Swapping side chains on a nanobody against a bacterial zinc-ribbon protein

The surface this nanobody covers on its target, a bacterial zinc-ribbon domain-containing protein, is mostly helical, with acidic and basic side chains around a small nonpolar patch. All structures here are computer models, and every effect on binding is predicted from them, not measured.

Target: MSFLDKVTDAGKGVTGKMQNYSEVNNLRRKILYEEERIIEIFADIGKKYYKNPEEDPQVFRALCEDIDTRRRRIKKMRFELNTLRGFKLCPKCETENSDKNQYCGVCGARLPDIDDADFTSLEDNDYYTESNQIFNADPSNLH

Starting nanobody: DVQLQASGGGSVQAGGSLRLSCVASQNTFRLSAMGWYRQVPGSQRERVALIADTIIDYAGSVEGRFTISRDNAKNSIYLQMNNLKPEDSAVYYCRAVKFDDYWGQGTQVTVSS

Co-folded model of the target and the binder:
Amino acid sequence: MSFLDKVTDAGKGVTGKMQNYSEVNNLRRKILYEEERIIEIFADIGKKYYKNPEEDPQVFRALCEDIDTRRRRIKKMRFELNTLRGFKLCPKCETENSDKNQYCGVCGARLPDIDDADFTSLEDNDYYTESNQIFNADPSNLH
Amino acid sequence: DVQLQASGGGSVQAGGSLRLSCVASQNTFRLSAMGWYRQVPGSQRERVALIADTIIDYAGSVEGRFTISRDNAKNSIYLQMNNLKPEDSAVYYCRAVKFDDYWGQGTQVTVSS
Repeated sequence: MSFLDKVTDAGKGVTGKMQNYSEVNNLRRKILYEEERIIEIFADIGKKYYKNPEEDPQVFRALCEDIDTRRRRIKKMRFELNTLRGFKLCPKCETENSDKNQYCGVCGARLPDIDDADFTSLEDNDYYTESNQIFNADPSNLH
Repeated sequence: DVQLQASGGGSVQAGGSLRLSCVASQNTFRLSAMGWYRQVPGSQRERVALIADTIIDYAGSVEGRFTISRDNAKNSIYLQMNNLKPEDSAVYYCRAVKFDDYWGQGTQVTVSS
């Protein structure tokens, strides 16, 4: 029995699984689009400052706010993506839990729904998730 | 490269309205920000309005009277100017912010008292 057969047998209804699979791919494309835009905006900020350090500071502030707005969208879309995959991450200990749980099975912290979750707080490394995972592949394989 | 075409300037009396349009060239590209600047002869260009996705900034002198909007499908931005005053008279330039700066040719706005 193949791995795919075991996954299919565990899943409920092919129609439901196909709908979630399509929506997962749609969210992944939206996340990647926002990540690409963030990289382009960082490059624009850097090149504009390099070419003209006397540029109006409000131009830079607007571009930085655009980045943070996109990071908040990504944070929400990742929450939705994980829910479609059947899990939530604990906001305190980051343990995976069933998306049906209201409390973390490890630390007991409340697991919010999408309406209760905080998508406004940003950490310095939040925007590295997909790109960092690629670049954080085992560096020992480089040599 | 981006070419910008600004239009919609003209003469109006104080209290009147104008709508400026700026169309970017047919070459598709992603713009980080776009905006409207204005210049009176002998002065530096000053920012009037700036838009970066959903982030909008207005100069204090035009806030509440001017509205910037963007239509990405048409590669265009607009400036709706209401309750115009003689001090709004200037050449208005659209700008696209990317690796290089791109400026339109400018369109004259003249507001008579």

Numbering runs sequentially along each chain, without an antibody scheme. Every swap is in the binder, and each trial is compared with the current lead, initially the starting nanobody.

Binder D53, in CDR2, forms salt bridges with target R70 and R73 but lies near the like-charged D66. What happens to predicted binding with D53G? It increases, and this becomes the current lead. Glycine only grazes target D66 and R70, so relief from repulsion or crowding may outweigh the lost bridges.

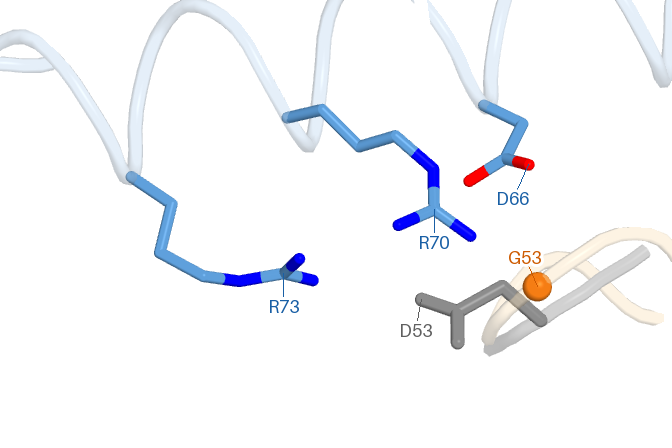
D53G beside target D66, R70 and R73, with the old side chain gray, the new one orange and target residues blue. Each close-up shows one of several predicted models, with close polar atoms joined by dashes; the text goes by what most predictions agree on, which may be fewer bonds.

Binder S32, in CDR1, hydrogen-bonds to target D44, while I55, in CDR2, rests against target A62, E65 and D66. Does S32H+I55V improve predicted binding? No, it declines sharply. The model finds no reliable placement, leaving no contacts to explain why.

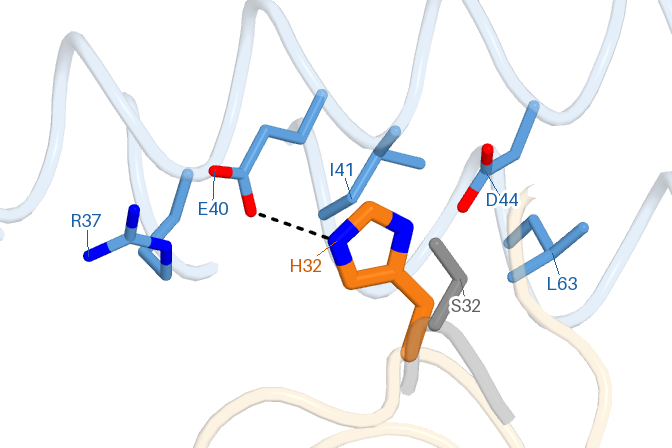
S32H with target R37, E40, I41, D44 and L63.

Is I55L, at that same site against target A62, E65 and D66, predicted to outperform the current lead? No, it underperforms. Leucine trades target D66 for R61, and despite gains elsewhere, the binder loses the S32 hydrogen bond and R30's salt bridge to target E40. The different shape may nudge CDR1 out of position.

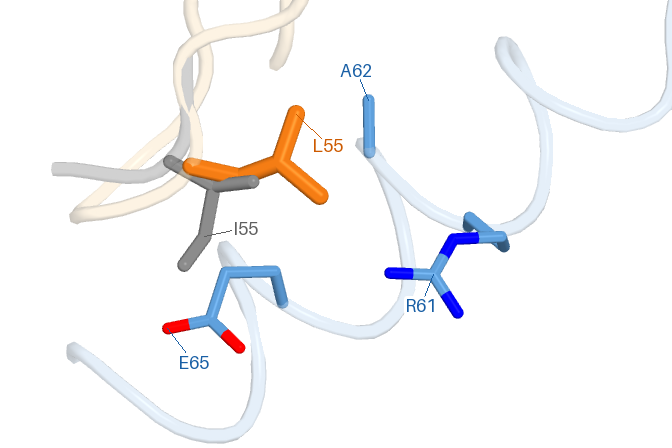
I55L with target R61, A62 and E65, the old binder laid onto the new pose.

In CDR3, binder F99 leans on target K47, and D101 pairs with target K48 near the like-charged E55. What does F99W+D101Y do to predicted binding? It falls steeply, and the pose becomes uncertain. Added bulk or the lost salt bridge could be responsible.

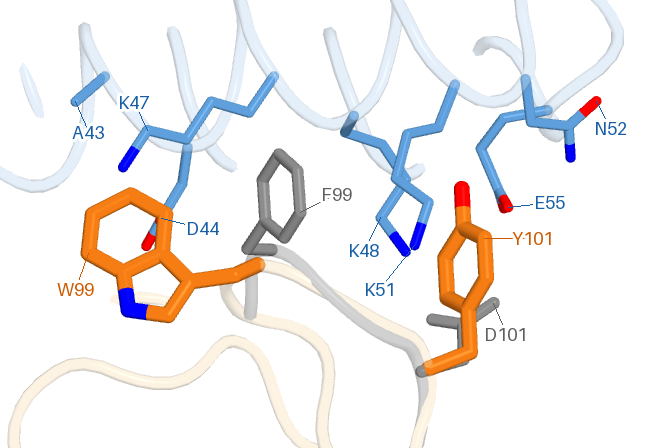
F99W+D101Y laid onto the earlier design's pose, with target D44, K47, K48 and E55.

Binder A33, in CDR1, just reaches target L63, and I55 still meets target A62, E65 and D66. Does A33L+I55V improve predicted binding? Yes, and both swaps enter the current lead. L33 nestles against target V59 and L63, while V55 keeps isoleucine's partners. Better coverage of the nonpolar patch is a plausible reason, though the swaps are not separated.

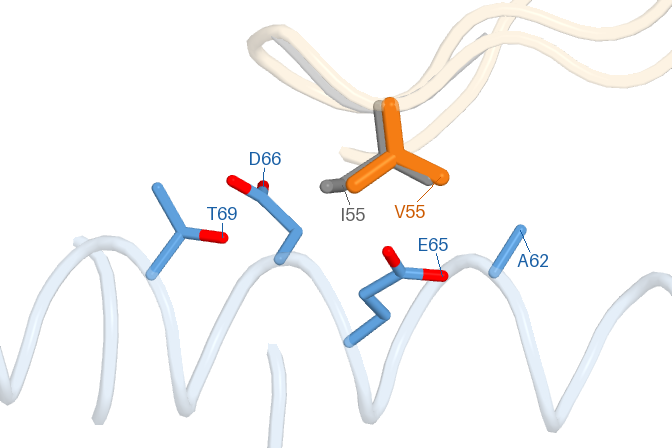
I55V with target A62, E65, D66 and T69.

Binder F29, in CDR1, lies against target Y33, and binder L33 against target V59 and L63. Is F29Y+L33F expected to beat the current lead? No, it does worse. The new tyrosine only skims target Y33 and R37, and the phenylalanine keeps V59 but loses L63. Looser packing at either site could explain it.

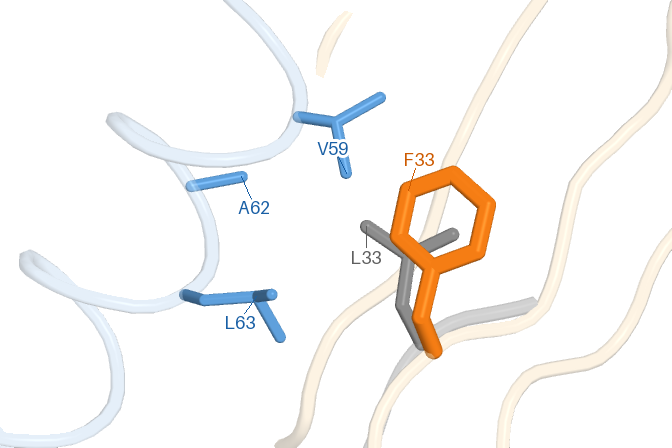
L33F with target V59, A62 and L63.

Binder L33 covers target V59 and L63, and A52, in CDR2, touches target A62. How does predicted binding respond to L33I+A52N? It drops greatly, with no dependable pose. Either the altered branching or the larger, polar asparagine might spoil a close fit.

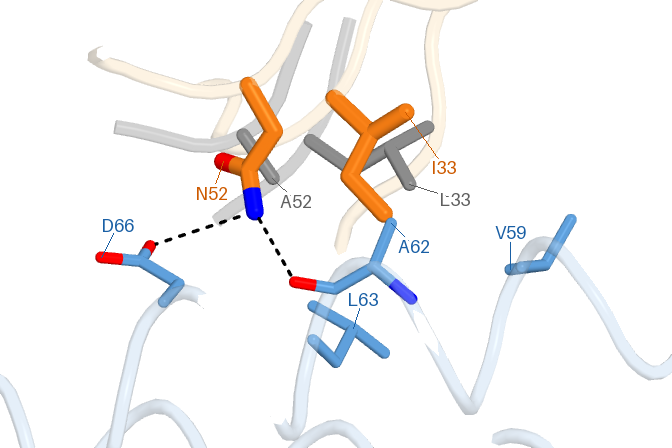
L33I+A52N with target V59, A62, L63 and D66.

Binder F29 contacts target Y33, and V97, in CDR3, contacts target D44 and K48. Does F29L+V97I bind better in the model? Yes, and the current lead takes both swaps. L29 brushes target Y33 and R37, I97 keeps only D44, and binder R30 settles against target R37. These contacts do not clearly explain the gain.

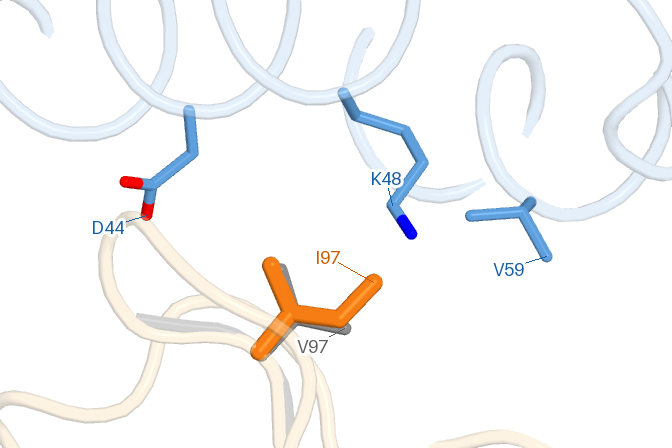
V97I with target D44, K48 and V59.

Binder L33 sits on target V59 and L63, and V55 on target A62, E65 and D66. Is L33Y+V55A predicted to outperform the current lead? No, it falls far short. Tyrosine retains only target V59 and alanine only E65. The binder's G53 backbone gains a hydrogen bond to target D66, but apparently this cannot offset the lost packing.

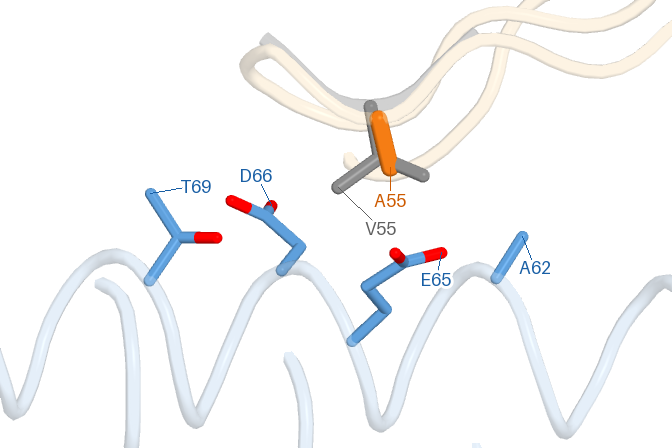
V55A with target A62, E65, D66 and T69.

Binder S32 bonds to target D44, while G53 scarcely meets target D66 and R70. What happens to predicted binding with S32H+G53L? It decreases. H32 hydrogen-bonds to target E40 and D44, and L53 reaches target R70 and R73. However, binder A52 leaves target A62 and V55 leaves D66, suggesting that the added bulk displaces CDR2.

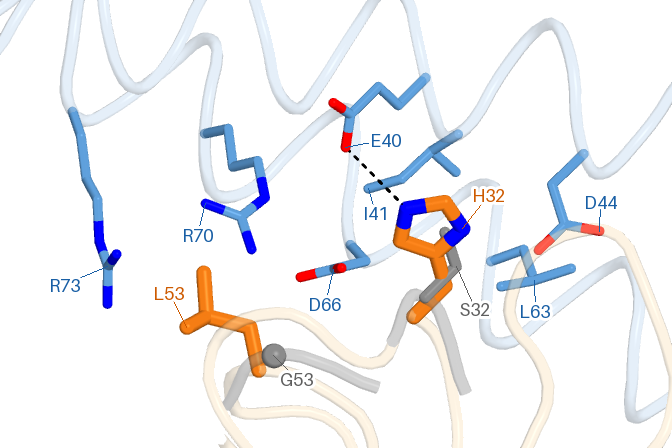
S32H+G53L with target E40, D44, D66, R70 and R73.

Binder L29 lightly touches target Y33 and R37, and I97 rests on target D44. Does L29N+I97F improve predicted binding? No, it is about level, so the current lead stands. N29 grazes target R37, F97 adds K48, and binder K98 gains a salt bridge to target D44. Both positions may be tolerant, or the effects may cancel.

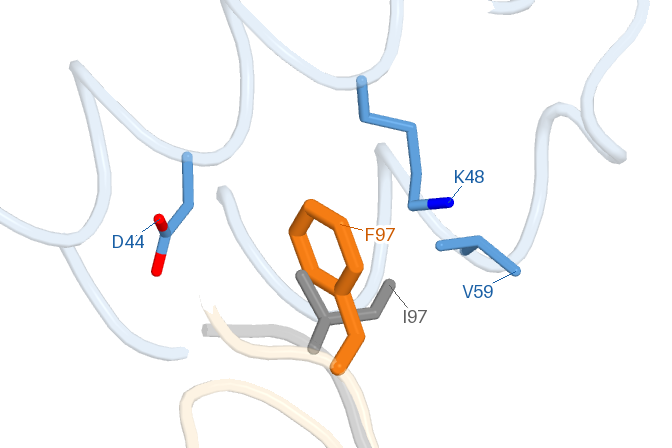
I97F with target D44, K48 and V59.

Binder S32 hydrogen-bonds to target D44, which K98, in CDR3, only brushes. Is S32H+K98R expected to beat the current lead? No, it performs about equally and is not kept. H32 preserves the bond and adds target E40 and I41, and R98 pairs with E40, while binder R30 and I97 lose target R37 and D44 respectively. Histidine can evidently fit here, so its effect seems to depend on the accompanying residues.

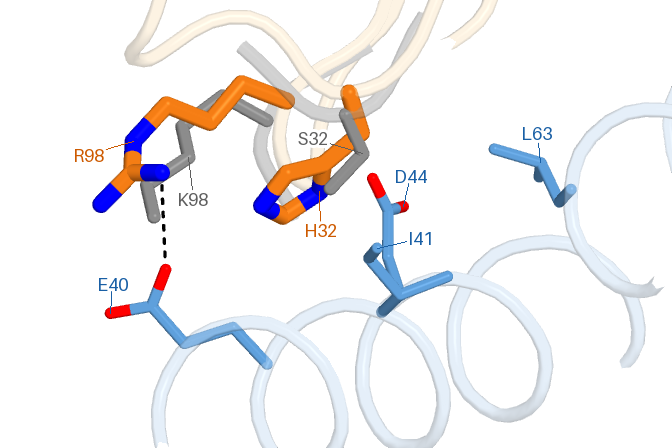
S32H+K98R with target E40, I41, D44 and L63.

Binder L33 meets target V59 and L63, and D57, in CDR2, hydrogen-bonds to target Q58. What does L33V+D57P do to predicted binding? It decreases greatly, and the nanobody shifts. V33 now meets target A62 and L63, P57 meets R61, and binder S32 bonds to target D66 instead of D44. A shorter side chain at 33 and the lost bond to Q58 could each loosen the original placement.

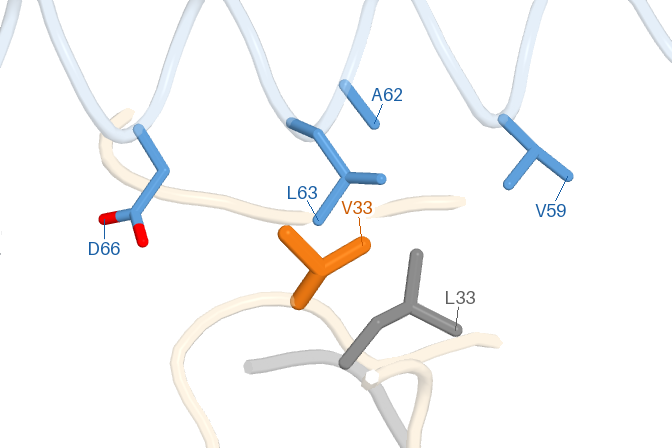
L33V with target V59, A62, L63 and D66.

Binder T54, in CDR2, sits at the fringe of target D66, T69 and R73. Does T54E improve predicted binding? No, it is on a par, and threonine stays. Glutamate forms a salt bridge with target R73, but an exposed ion pair may barely repay the cost of shedding water.

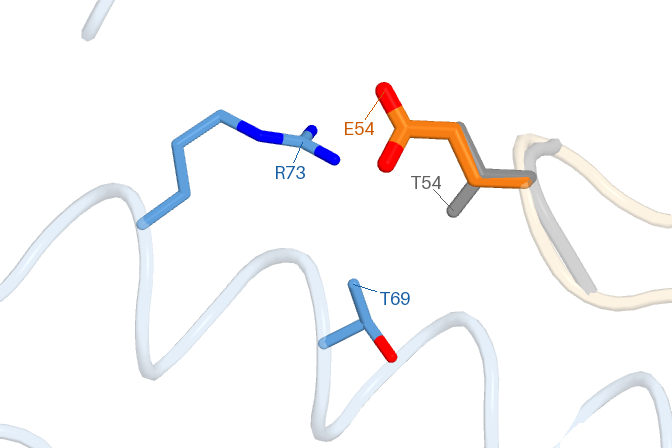
T54E with target T69 and R73.

Binder G53 grazes target D66 and R70, while R95, in CDR3, pairs with target E55 near the like-charged K48. Is G53K+R95N predicted to outperform the current lead? No, it does far worse and has no trustworthy pose. Lysine may be crowded or repelled by the target's arginines, and asparagine cannot keep the salt bridge.

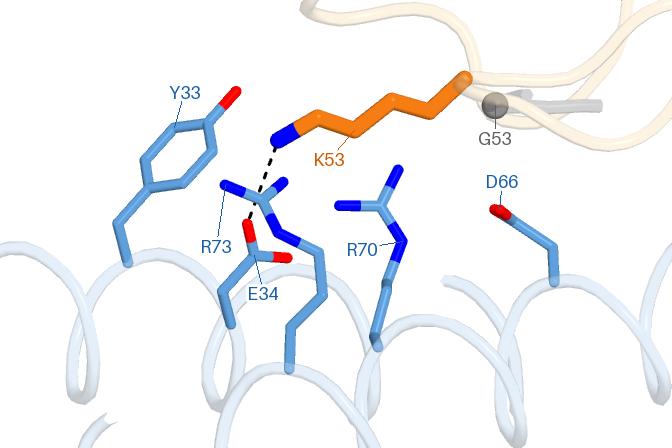
G53K with target D66, R70 and R73.

Binder L33 lies against target V59 and L63. What happens to predicted binding with L33I alone? It plunges, and the model cannot settle on a pose. Isoleucine matches leucine in size but branches nearer the backbone, so shape probably matters. This swap could by itself account for the L33I+A52N result.

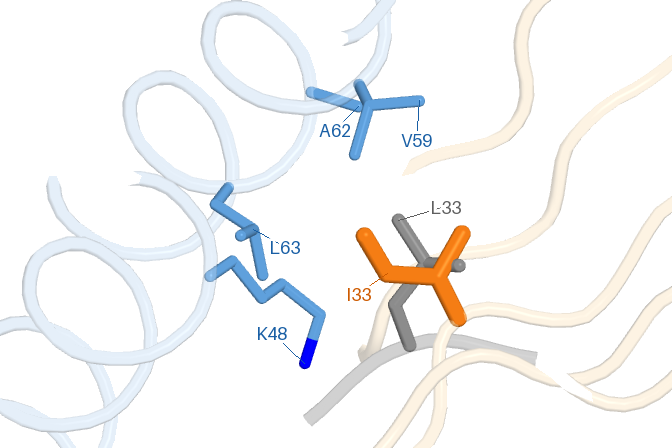
L33I with target K48, V59, A62 and L63.

Binder S32 bonds to target D44, and A52 sits against target A62. Does S32Y+A52K improve predicted binding? No, it declines severely, without a credible pose. Both side chains grow considerably, and either might prevent a close approach.

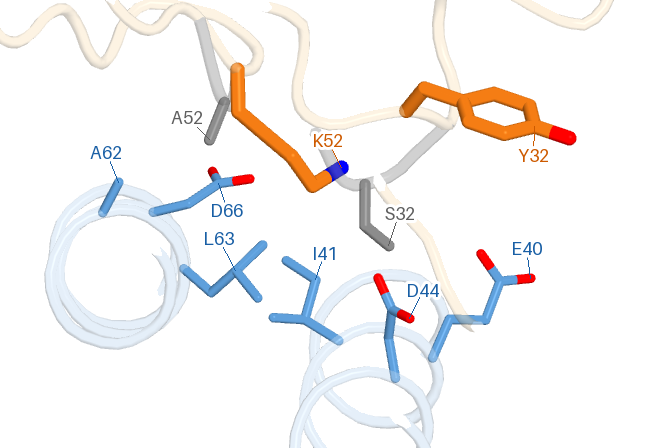
S32Y+A52K with target E40, D44, A62 and D66.

Is A52F alone, replacing that methyl group beside target A62, expected to beat the current lead? No, it is far weaker in the model, again with no firm placement. Polar, charged and aromatic replacements all accompany large losses, suggesting limited room, though only phenylalanine is tested alone.

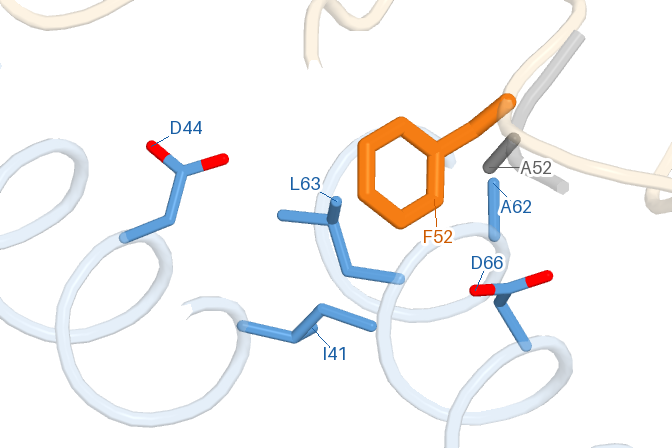
A52F with target I41, D44, A62, L63 and D66.

The best design overall carries F29L+A33L+D53G+I55V+V97I. It is predicted to bind far better than the starting nanobody, with moderate confidence in the modelled interface.

Final nanobody: DVQLQASGGGSVQAGGSLRLSCVASQNTLRLSLMGWYRQVPGSQRERVALIAGTVIDYAGSVEGRFTISRDNAKNSIYLQMNNLKPEDSAVYYCRAIKFDDYWGQGTQVTVSS

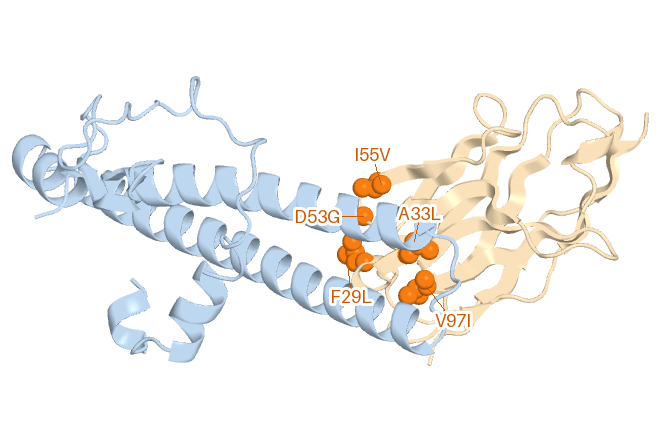
The final complex, with the target pale blue, the binder pale orange and side chains that differ from the start as orange spheres.

The predictions favor a close nonpolar fit at the center: leucine at binder position 33 against target V59 and L63, alanine at 52 against target A62, and valine at 55 along target A62, E65 and D66. Glycine is preferred at 53. Positions 29 and 97 seem more forgiving, with leucine and isoleucine in the best design.

Around this core, the favored design keeps hydrogen bonds from binder S32 and the F99 backbone to target D44, and from binder D57 to target Q58. Its salt bridges join binder R47 to target D56, R95 to E55, D100 to K47 and K51, and D101 to K48, though none of these is tested alone.

The predictions argue against isoleucine at 33 and a bulky ring at 52. Less directly, they discourage aromatics or valine at 33 and large residues at 53, and they prefer even the original isoleucine to leucine at 55. Extra salt bridges at the rim bring no clear predicted gain.